# Designing a nanobody against RelE

The target is the bacterial addiction module toxin RelE: MAWRVEYSAAALKTLRRLDPPIQRRITSFIETRVVDDPRHVGKAMRGDQRAWRYRVGNFRLICDIHDASRTVFVVRIGDRKEVYR

The starting nanobody, numbered sequentially along its chain: QVQLVESGGGLVQAGGSLRLSCAASGYLGPDGFMGWYRQAPGKERELVAGISKKEVIIYYADSVKGRFTISRDNAKNTVYLQMNSLKPEDTAVYYCAASDYFFTPEPYWGQGTQVTVSS

Modelled complex:
Amino acid sequence: MAWRVEYSAAALKTLRRLDPPIQRRITSFIETRVVDDPRHVGKAMRGDQRAWRYRVGNFRLICDIHDASRTVFVVRIGDRKEVYR
Amino acid sequence: QVQLVESGGGLVQAGGSLRLSCAASGYLGPDGFMGWYRQAPGKERELVAGISKKEVIIYYADSVKGRFTISRDNAKNTVYLQMNSLKPEDTAVYYCAASDYFFTPEPYWGQGTQVTVSS
Repeated sequence: MAWRVEYSAAALKTLRRLDPPIQRRITSFIETRVVDDPRHVGKAMRGDQRAWRYRVGNFRLICDIHDASRTVFVVRIGDRKEVYR
Repeated sequence: QVQLVESGGGLVQAGGSLRLSCAASGYLGPDGFMGWYRQAPGKERELVAGISKKEVIIYYADSVKGRFTISRDNAKNTVYLQMNSLKPEDTAVYYCAASDYFFTPEPYWGQGTQVTVSS
């Protein structure tokens, strides 16, 4: 089964305010790198195999990886300067 | 340019189900995005659910999560919205929307289909 991606309302709001090229760069990363093998890229957060983060240029994607449903839930997207983690 | 035709609206009792369909004509490109918005009288049009052409990217509004399911049939260039456990608050005109780019502010719009949920 292929992995799917679901966005939180907060993450979607952030994506929608980004310039189209930046928005496309983030979604392309997800579609080509994350959905192939979510844990092959990025890093675990605090040793948690469910909580994961990815880096795309100056942006950080904070995600939850749900193995049972094969879904990566994008909790938050933030600019490196604005994301606390 | 893209033309969108919605169908499947109607009157249903609370707790019931409806399935909306939207057939698209024209080309959306490889990254095309389709979704459903709704607008109740006196309110702004809100995004309810969206799905990318590759079906990798999905969105649901919090108010419908767990009750509504979006899907698409790329062979028919059609998107569906399965609406279960309907509530009177779901009463609105439902608009199919499509764009060649992820959630543009000016998508192509269908004419809308009325969904009315009676208590």

All structures and binding effects here are computed estimates that only experiments could confirm.

## 1. D31F

Q: What happens when D31, in the binder's CDR1, becomes phenylalanine?

A: D31F is predicted to be neutral. An aromatic ring replaces an acid, but neither version settles reliably on the target, leaving no contacts to compare. The starting design remains the parent, the best design so far.

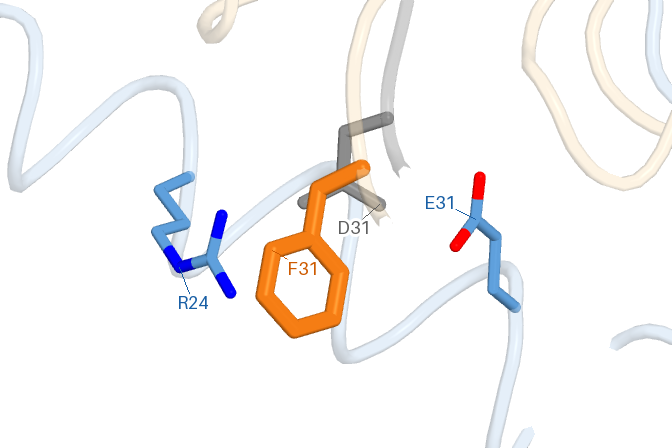
D31F beside target R24 and E31, with the old side chain gray, the new one orange and target residues blue. Only one of the repeated predictions is pictured each time, with dashes for its possible hydrogen bonds; the discussion ignores those that don't recur across predictions.

## 2. I58D

Q: How does aspartate fare in place of I58 in CDR2?

A: I58D is predicted to be deleterious and is dropped. The nanobody's placement is uncertain before and after, so any cause is conjecture, but a negative charge may be unwelcome near target E6.

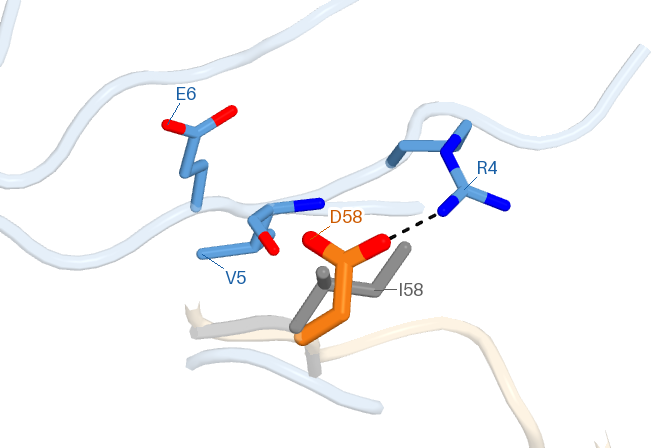
I58D with target R4, V5 and E6.

## 3. I58N

Q: What about asparagine at the same position?

A: The modelled interaction is essentially unchanged, and the parent stays. There is still no dependable binding geometry. Asparagine resembles aspartate but is uncharged, which suggests that charge was the problem.

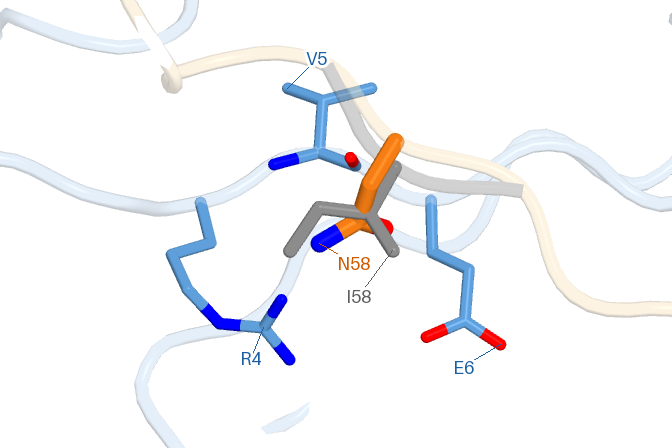
I58N with target R4, V5 and E6.

## 4. E55G

Q: What follows from replacing E55 in CDR2 with glycine?

A: The calculation favors E55G, which becomes the parent. The nanobody now takes a defined position on the target, although G55 makes no lasting contact itself. Glycine permits backbone angles that other residues resist, and may help the following residues line up against the target.

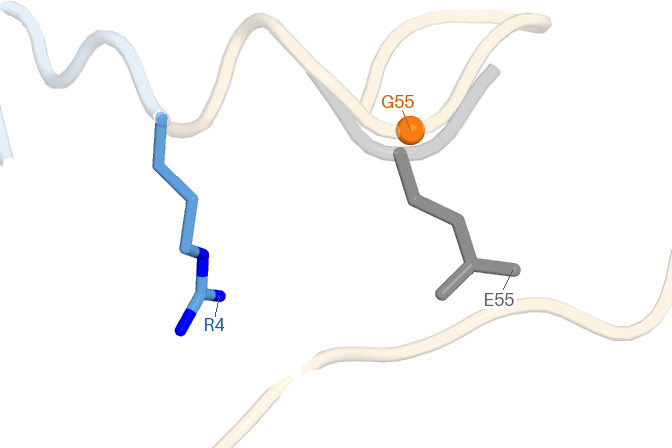
E55G near target R4.

## 5. S52Y

Q: What does tyrosine do in place of CDR2's S52?

A: The modelled interaction gets much weaker, so serine stays. S52 only grazes target E31, yet with tyrosine the complex can no longer be placed reliably. The ring probably needs more room than this site offers.

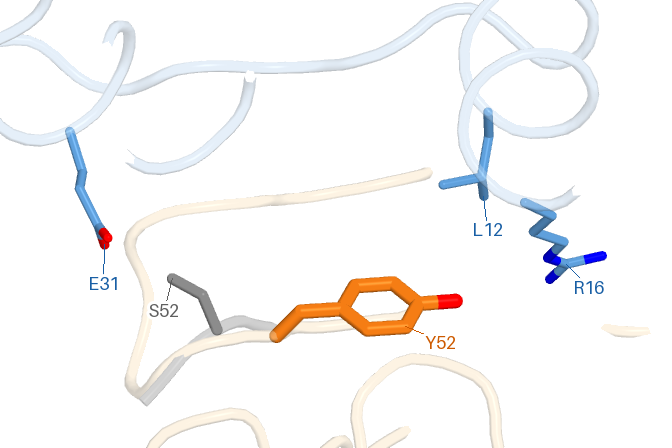
S52Y with target L12, R16 and E31.

## 6. Y59L

Q: How does leucine compare with Y59 in CDR2?

A: Y59L is strongly disfavored by the calculation and is discarded. The tyrosine lies against target S8, A9 and L12, where a loop leads into a helix. With leucine the docking becomes uncertain, perhaps because a shorter, branched side chain cannot cover that surface as a flat ring does.

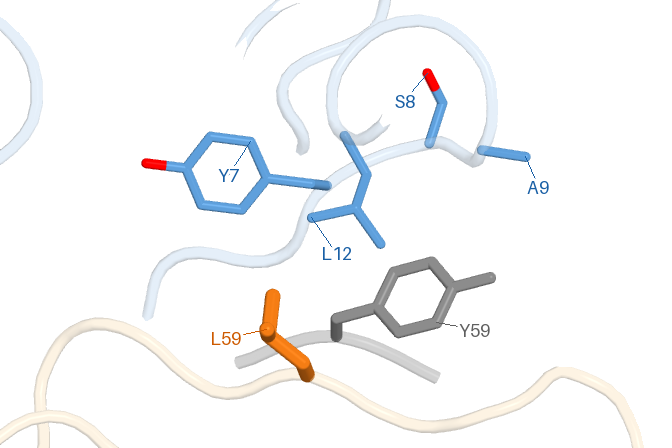
Y59L with target Y7, S8, A9 and L12.

## 7. V56P

Q: What is the effect of proline at CDR2 position 56?

A: V56P is predicted to be deleterious and is not kept. The binder's V56 forms a backbone hydrogen bond with the strand residue V5 of the target, and rests against target E31 and V35. The proline design has no well-defined placement. Its ring restricts the backbone, which may suit this strand pairing poorly.

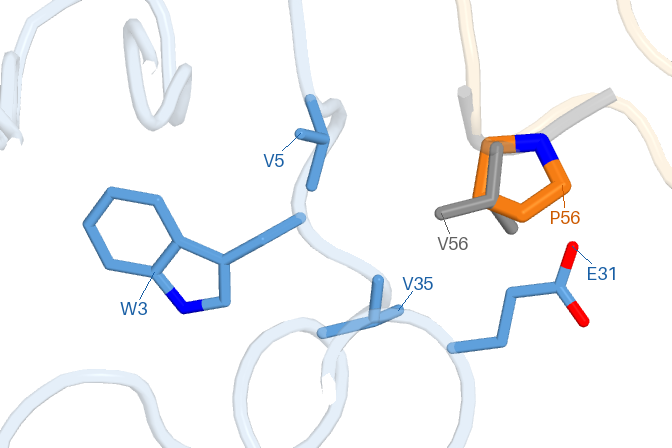
V56P with target W3, V5, E31 and V35.

## 8. Y59T

Q: How does threonine fare at binder position 59?

A: The calculation disfavors Y59T, so tyrosine remains. The parent's contacts with target S8, A9 and L12 again give way to an uncertain arrangement. Since hydrophobic leucine and polar threonine both fall short, the ring's size and shape seem to matter.

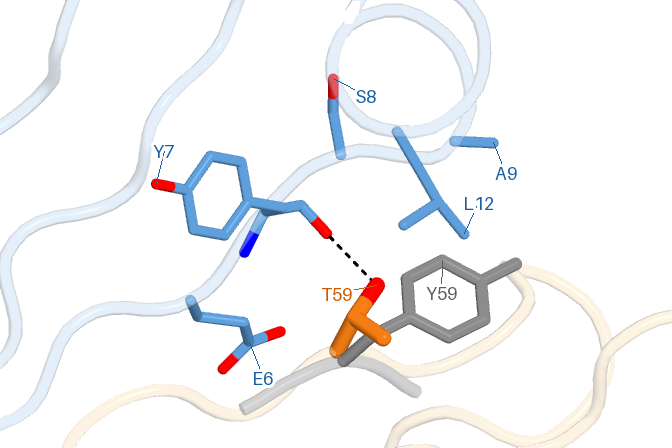
Y59T with target E6, Y7, S8, A9 and L12.

## 9. F103L

Q: What happens when F103 in CDR3 becomes leucine?

A: The modelled interaction gets weaker, and the parent stands. Phenylalanine meets target R16, P20 and Q23, whereas leucine shifts to L12, L15 and R16. Those new hydrophobic neighbours look suitable, so the contacts give no clear explanation, though a broad ring may fit the helical surface better.

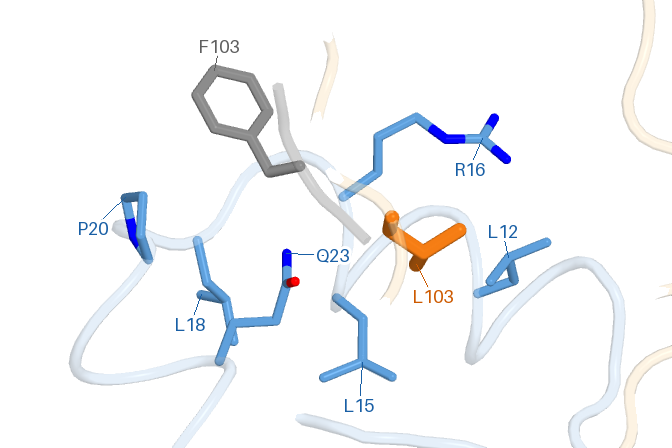
F103L with target L12, L15, R16, L18, P20 and Q23.

## 10. P105G

Q: What comes of exchanging CDR3's P105 for glycine?

A: P105G is predicted to be strongly beneficial, making E55G/P105G the parent. Neither residue holds a persistent contact with the target, so the effect is presumably indirect. Releasing proline's constraint may let the loop present its aromatic residues more comfortably.

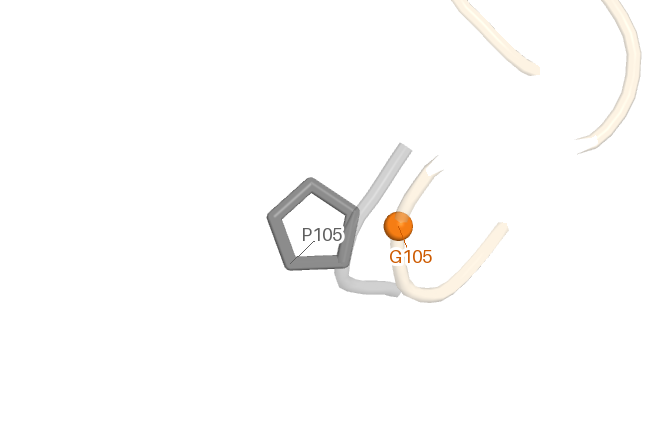
P105G, with no target residue close enough to be drawn.

## 11. I58T

Q: In this parent, what does threonine do at CDR2 position 58?

A: The modelled interaction gets stronger, and E55G/I58T/P105G becomes the parent. Isoleucine leans on target R4 and makes backbone hydrogen bonds with target V5 and Y7. Threonine keeps those bonds and gives up the R4 contact, so no new contact explains the gain. Unlike the aspartate and asparagine tried earlier, it shares isoleucine's strand-favoring beta branch, and its hydroxyl may suit the polar surroundings.

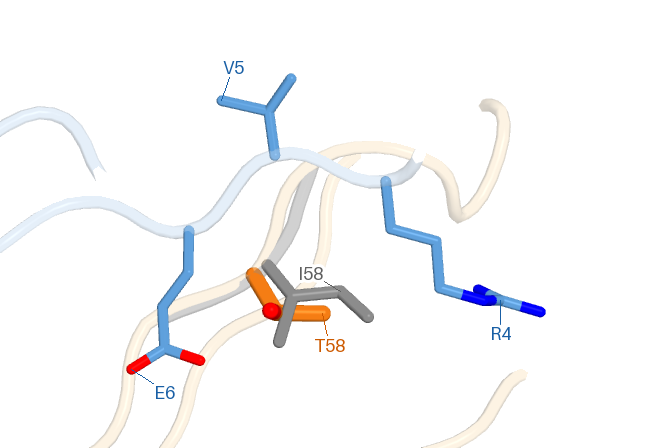
I58T with target R4, V5 and E6.

## 12. T104S

Q: Does it matter whether CDR3 position 104 is threonine or serine?

A: T104S is predicted to be neutral and is not carried forward. Threonine just brushes target R16 and Q23, while serine, one methyl group smaller, has no consistent contact. These glancing interactions appear to contribute little.

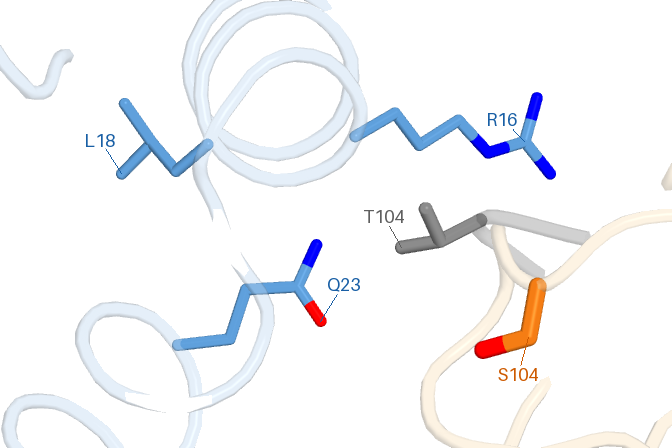
T104S with target R16, L18 and Q23.

## 13. I57Y

Q: What results from putting tyrosine in place of CDR2's I57?

A: The calculation strongly disfavors I57Y, and isoleucine stays. I57 nestles against target Y7, I30 and E31, between strand and helix. Tyrosine keeps these partners, reaches target V5 and T27, and hydrogen-bonds to E31 and the T27 backbone. However, binder K54 loses its contact with target E31. The larger ring may displace the loop, a reminder that more contacts need not mean a better fit.

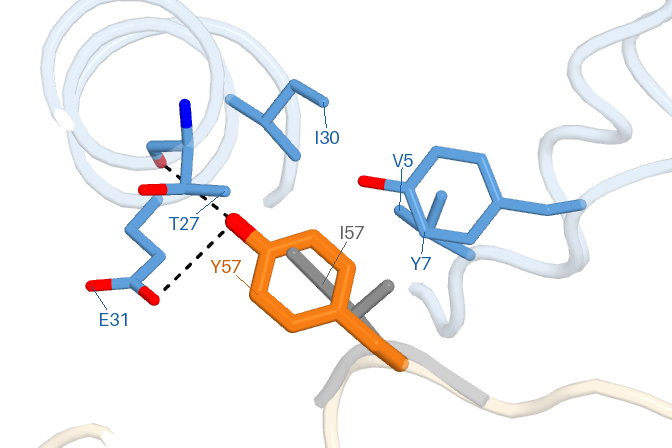
I57Y with target V5, Y7, T27, I30 and E31.

## 14. V56P

Q: How does proline at binder position 56 behave in the current parent?

A: Here V56P is predicted to be strongly deleterious and is again dropped. It retains the backbone hydrogen bond with target V5 and the contact with V35, and adds one with R4. Elsewhere, binder F102 loses touch with target L15. With the hydrogen bond intact, a plausible cause is that proline's rigidity shifts how the whole nanobody sits.

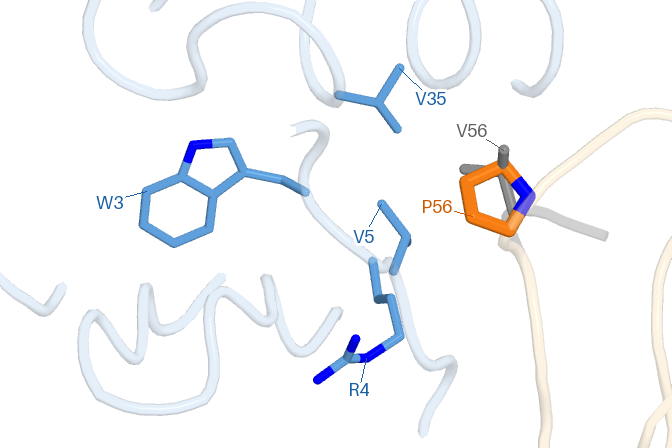
V56P with target W3, R4, V5 and V35.

## 15. F102G

Q: What if CDR3's F102 is reduced to glycine?

A: The calculation shows no real preference, so the parent is retained. The ring contacts target L15 and Q23, while glycine only skims Q23. Meanwhile binder Y59 gains contact with target Y7, and binder T104 sits more firmly against target Q23. These adjustments may offset the missing ring.

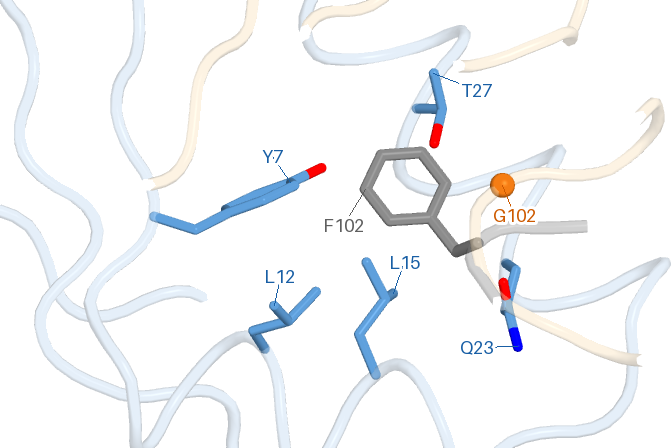
F102G with target Y7, L12, L15, Q23 and T27.

## 16. F103W

Q: How does tryptophan compare with phenylalanine at CDR3 position 103?

A: F103W is predicted to be neutral and is not adopted. In this parent, F103 makes only a faint contact with target R16. Tryptophan spreads over target L12, L15 and R16 and adds a backbone hydrogen bond to R16. A larger aromatic evidently fits, but why its extra contacts bring no gain is unclear.

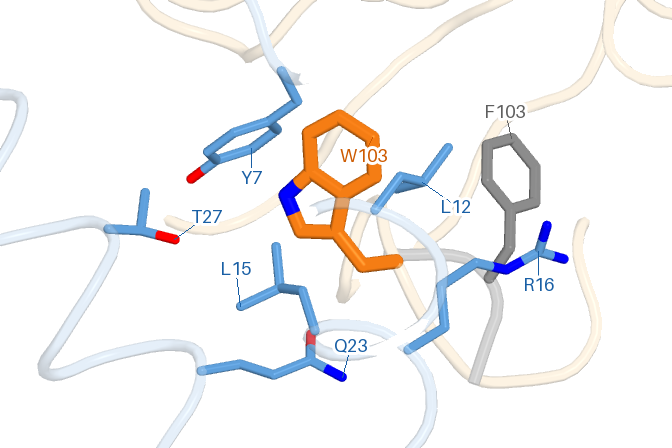
F103W with target Y7, L12, L15, R16, Q23 and T27.

## 17. F102L

Q: What does leucine do at binder position 102?

A: The modelled interaction stays about as strong, and the parent is unchanged. Leucine preserves the contacts with target L15 and Q23, extends to Y7 and T27, and adds a backbone hydrogen bond to Q23. As with glycine, the result suggests that a ring is optional here.

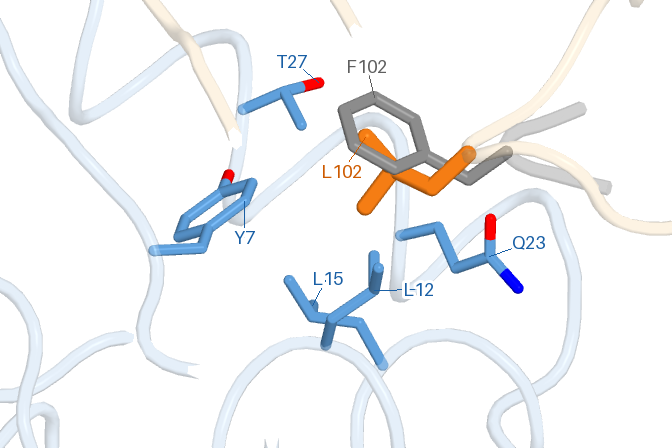
F102L with target Y7, L12, L15, Q23 and T27.

## 18. F102Y

Q: And what about tyrosine at that position?

A: F102Y is neither favored nor disfavored by the calculation, so phenylalanine stays. With its added hydroxyl, the ring leaves target L15 and Q23 for T27. Side chains with quite different contacts thus perform alike, pointing to a permissive site.

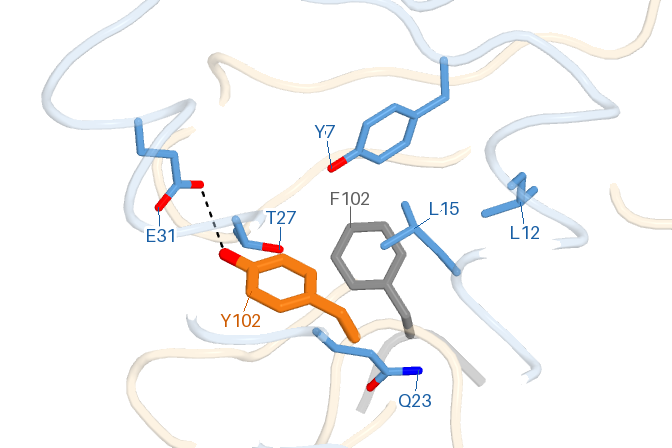
F102Y with target Y7, L12, L15, Q23, T27 and E31.

## 19. D31E

Q: What happens when CDR1's D31 is lengthened to glutamate?

A: D31E is predicted to be neutral and is not kept. Aspartate scarcely reaches target R24, while glutamate rests against it. The opposite charges seem well matched, but such pairings at an exposed edge often add little because water competes for both partners.

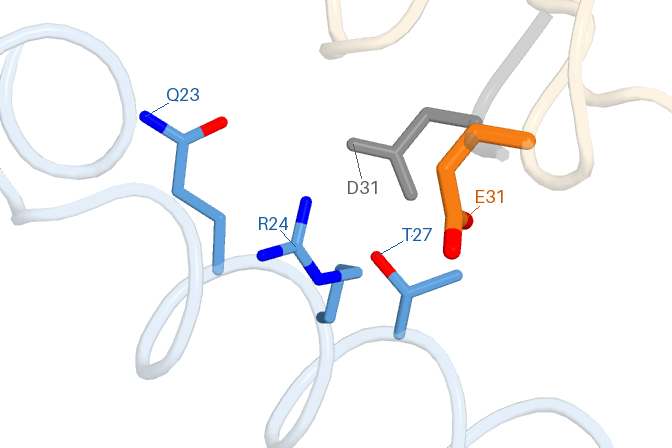
D31E with target Q23, R24 and T27.

## What the predictions favor for RelE

The best design is E55G/I58T/P105G, predicted to bind far better than the start and with a confidently modelled interface: QVQLVESGGGLVQAGGSLRLSCAASGYLGPDGFMGWYRQAPGKERELVAGISKKGVITYYADSVKGRFTISRDNAKNTVYLQMNSLKPEDTAVYYCAASDYFFTGEPYWGQGTQVTVSS

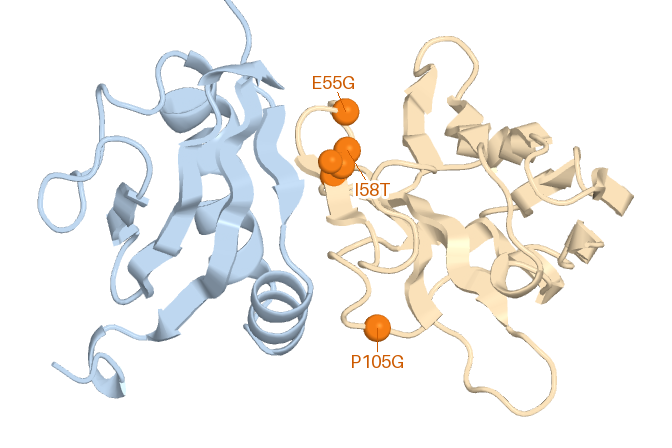
The final complex, with the target pale blue, the binder pale orange and the side chains that differ from the start as orange spheres.

CDR2 carries the core of the modelled interface. The backbones of binder V56 and T58 hydrogen-bond to target V5, and T58 also bonds to target Y7. The predictions favor valine at 56, against target V35, and an uncharged, beta-branched threonine at 58. They also favor compact, hydrophobic I57 against target Y7, I30 and E31, the Y59 ring over target S8, A9 and L12, and a small residue at 52.

Around this core, binder K54 contacts target E31, and framework K65 forms a salt bridge with target E6. In CDR3, Y101 meets target P20 and R24. None of these three binder residues was varied, so their individual worth is untested. Binder F102 touches target L15 and Q23 but tolerates varied replacements, while position 103 appears to prefer an aromatic. Glycine is favored at 55 and especially at 105, probably for loop shape, since neither keeps a contact with the target.

The calculations argue against tyrosine at binder position 52 or 57, proline at 56, aspartate at 58, leucine or threonine at 59, and leucine at 103. Overall, they favor a CDR2 that pairs snugly with the target's strand and loops free to settle into place, while extra contacts alone bring no predicted gain.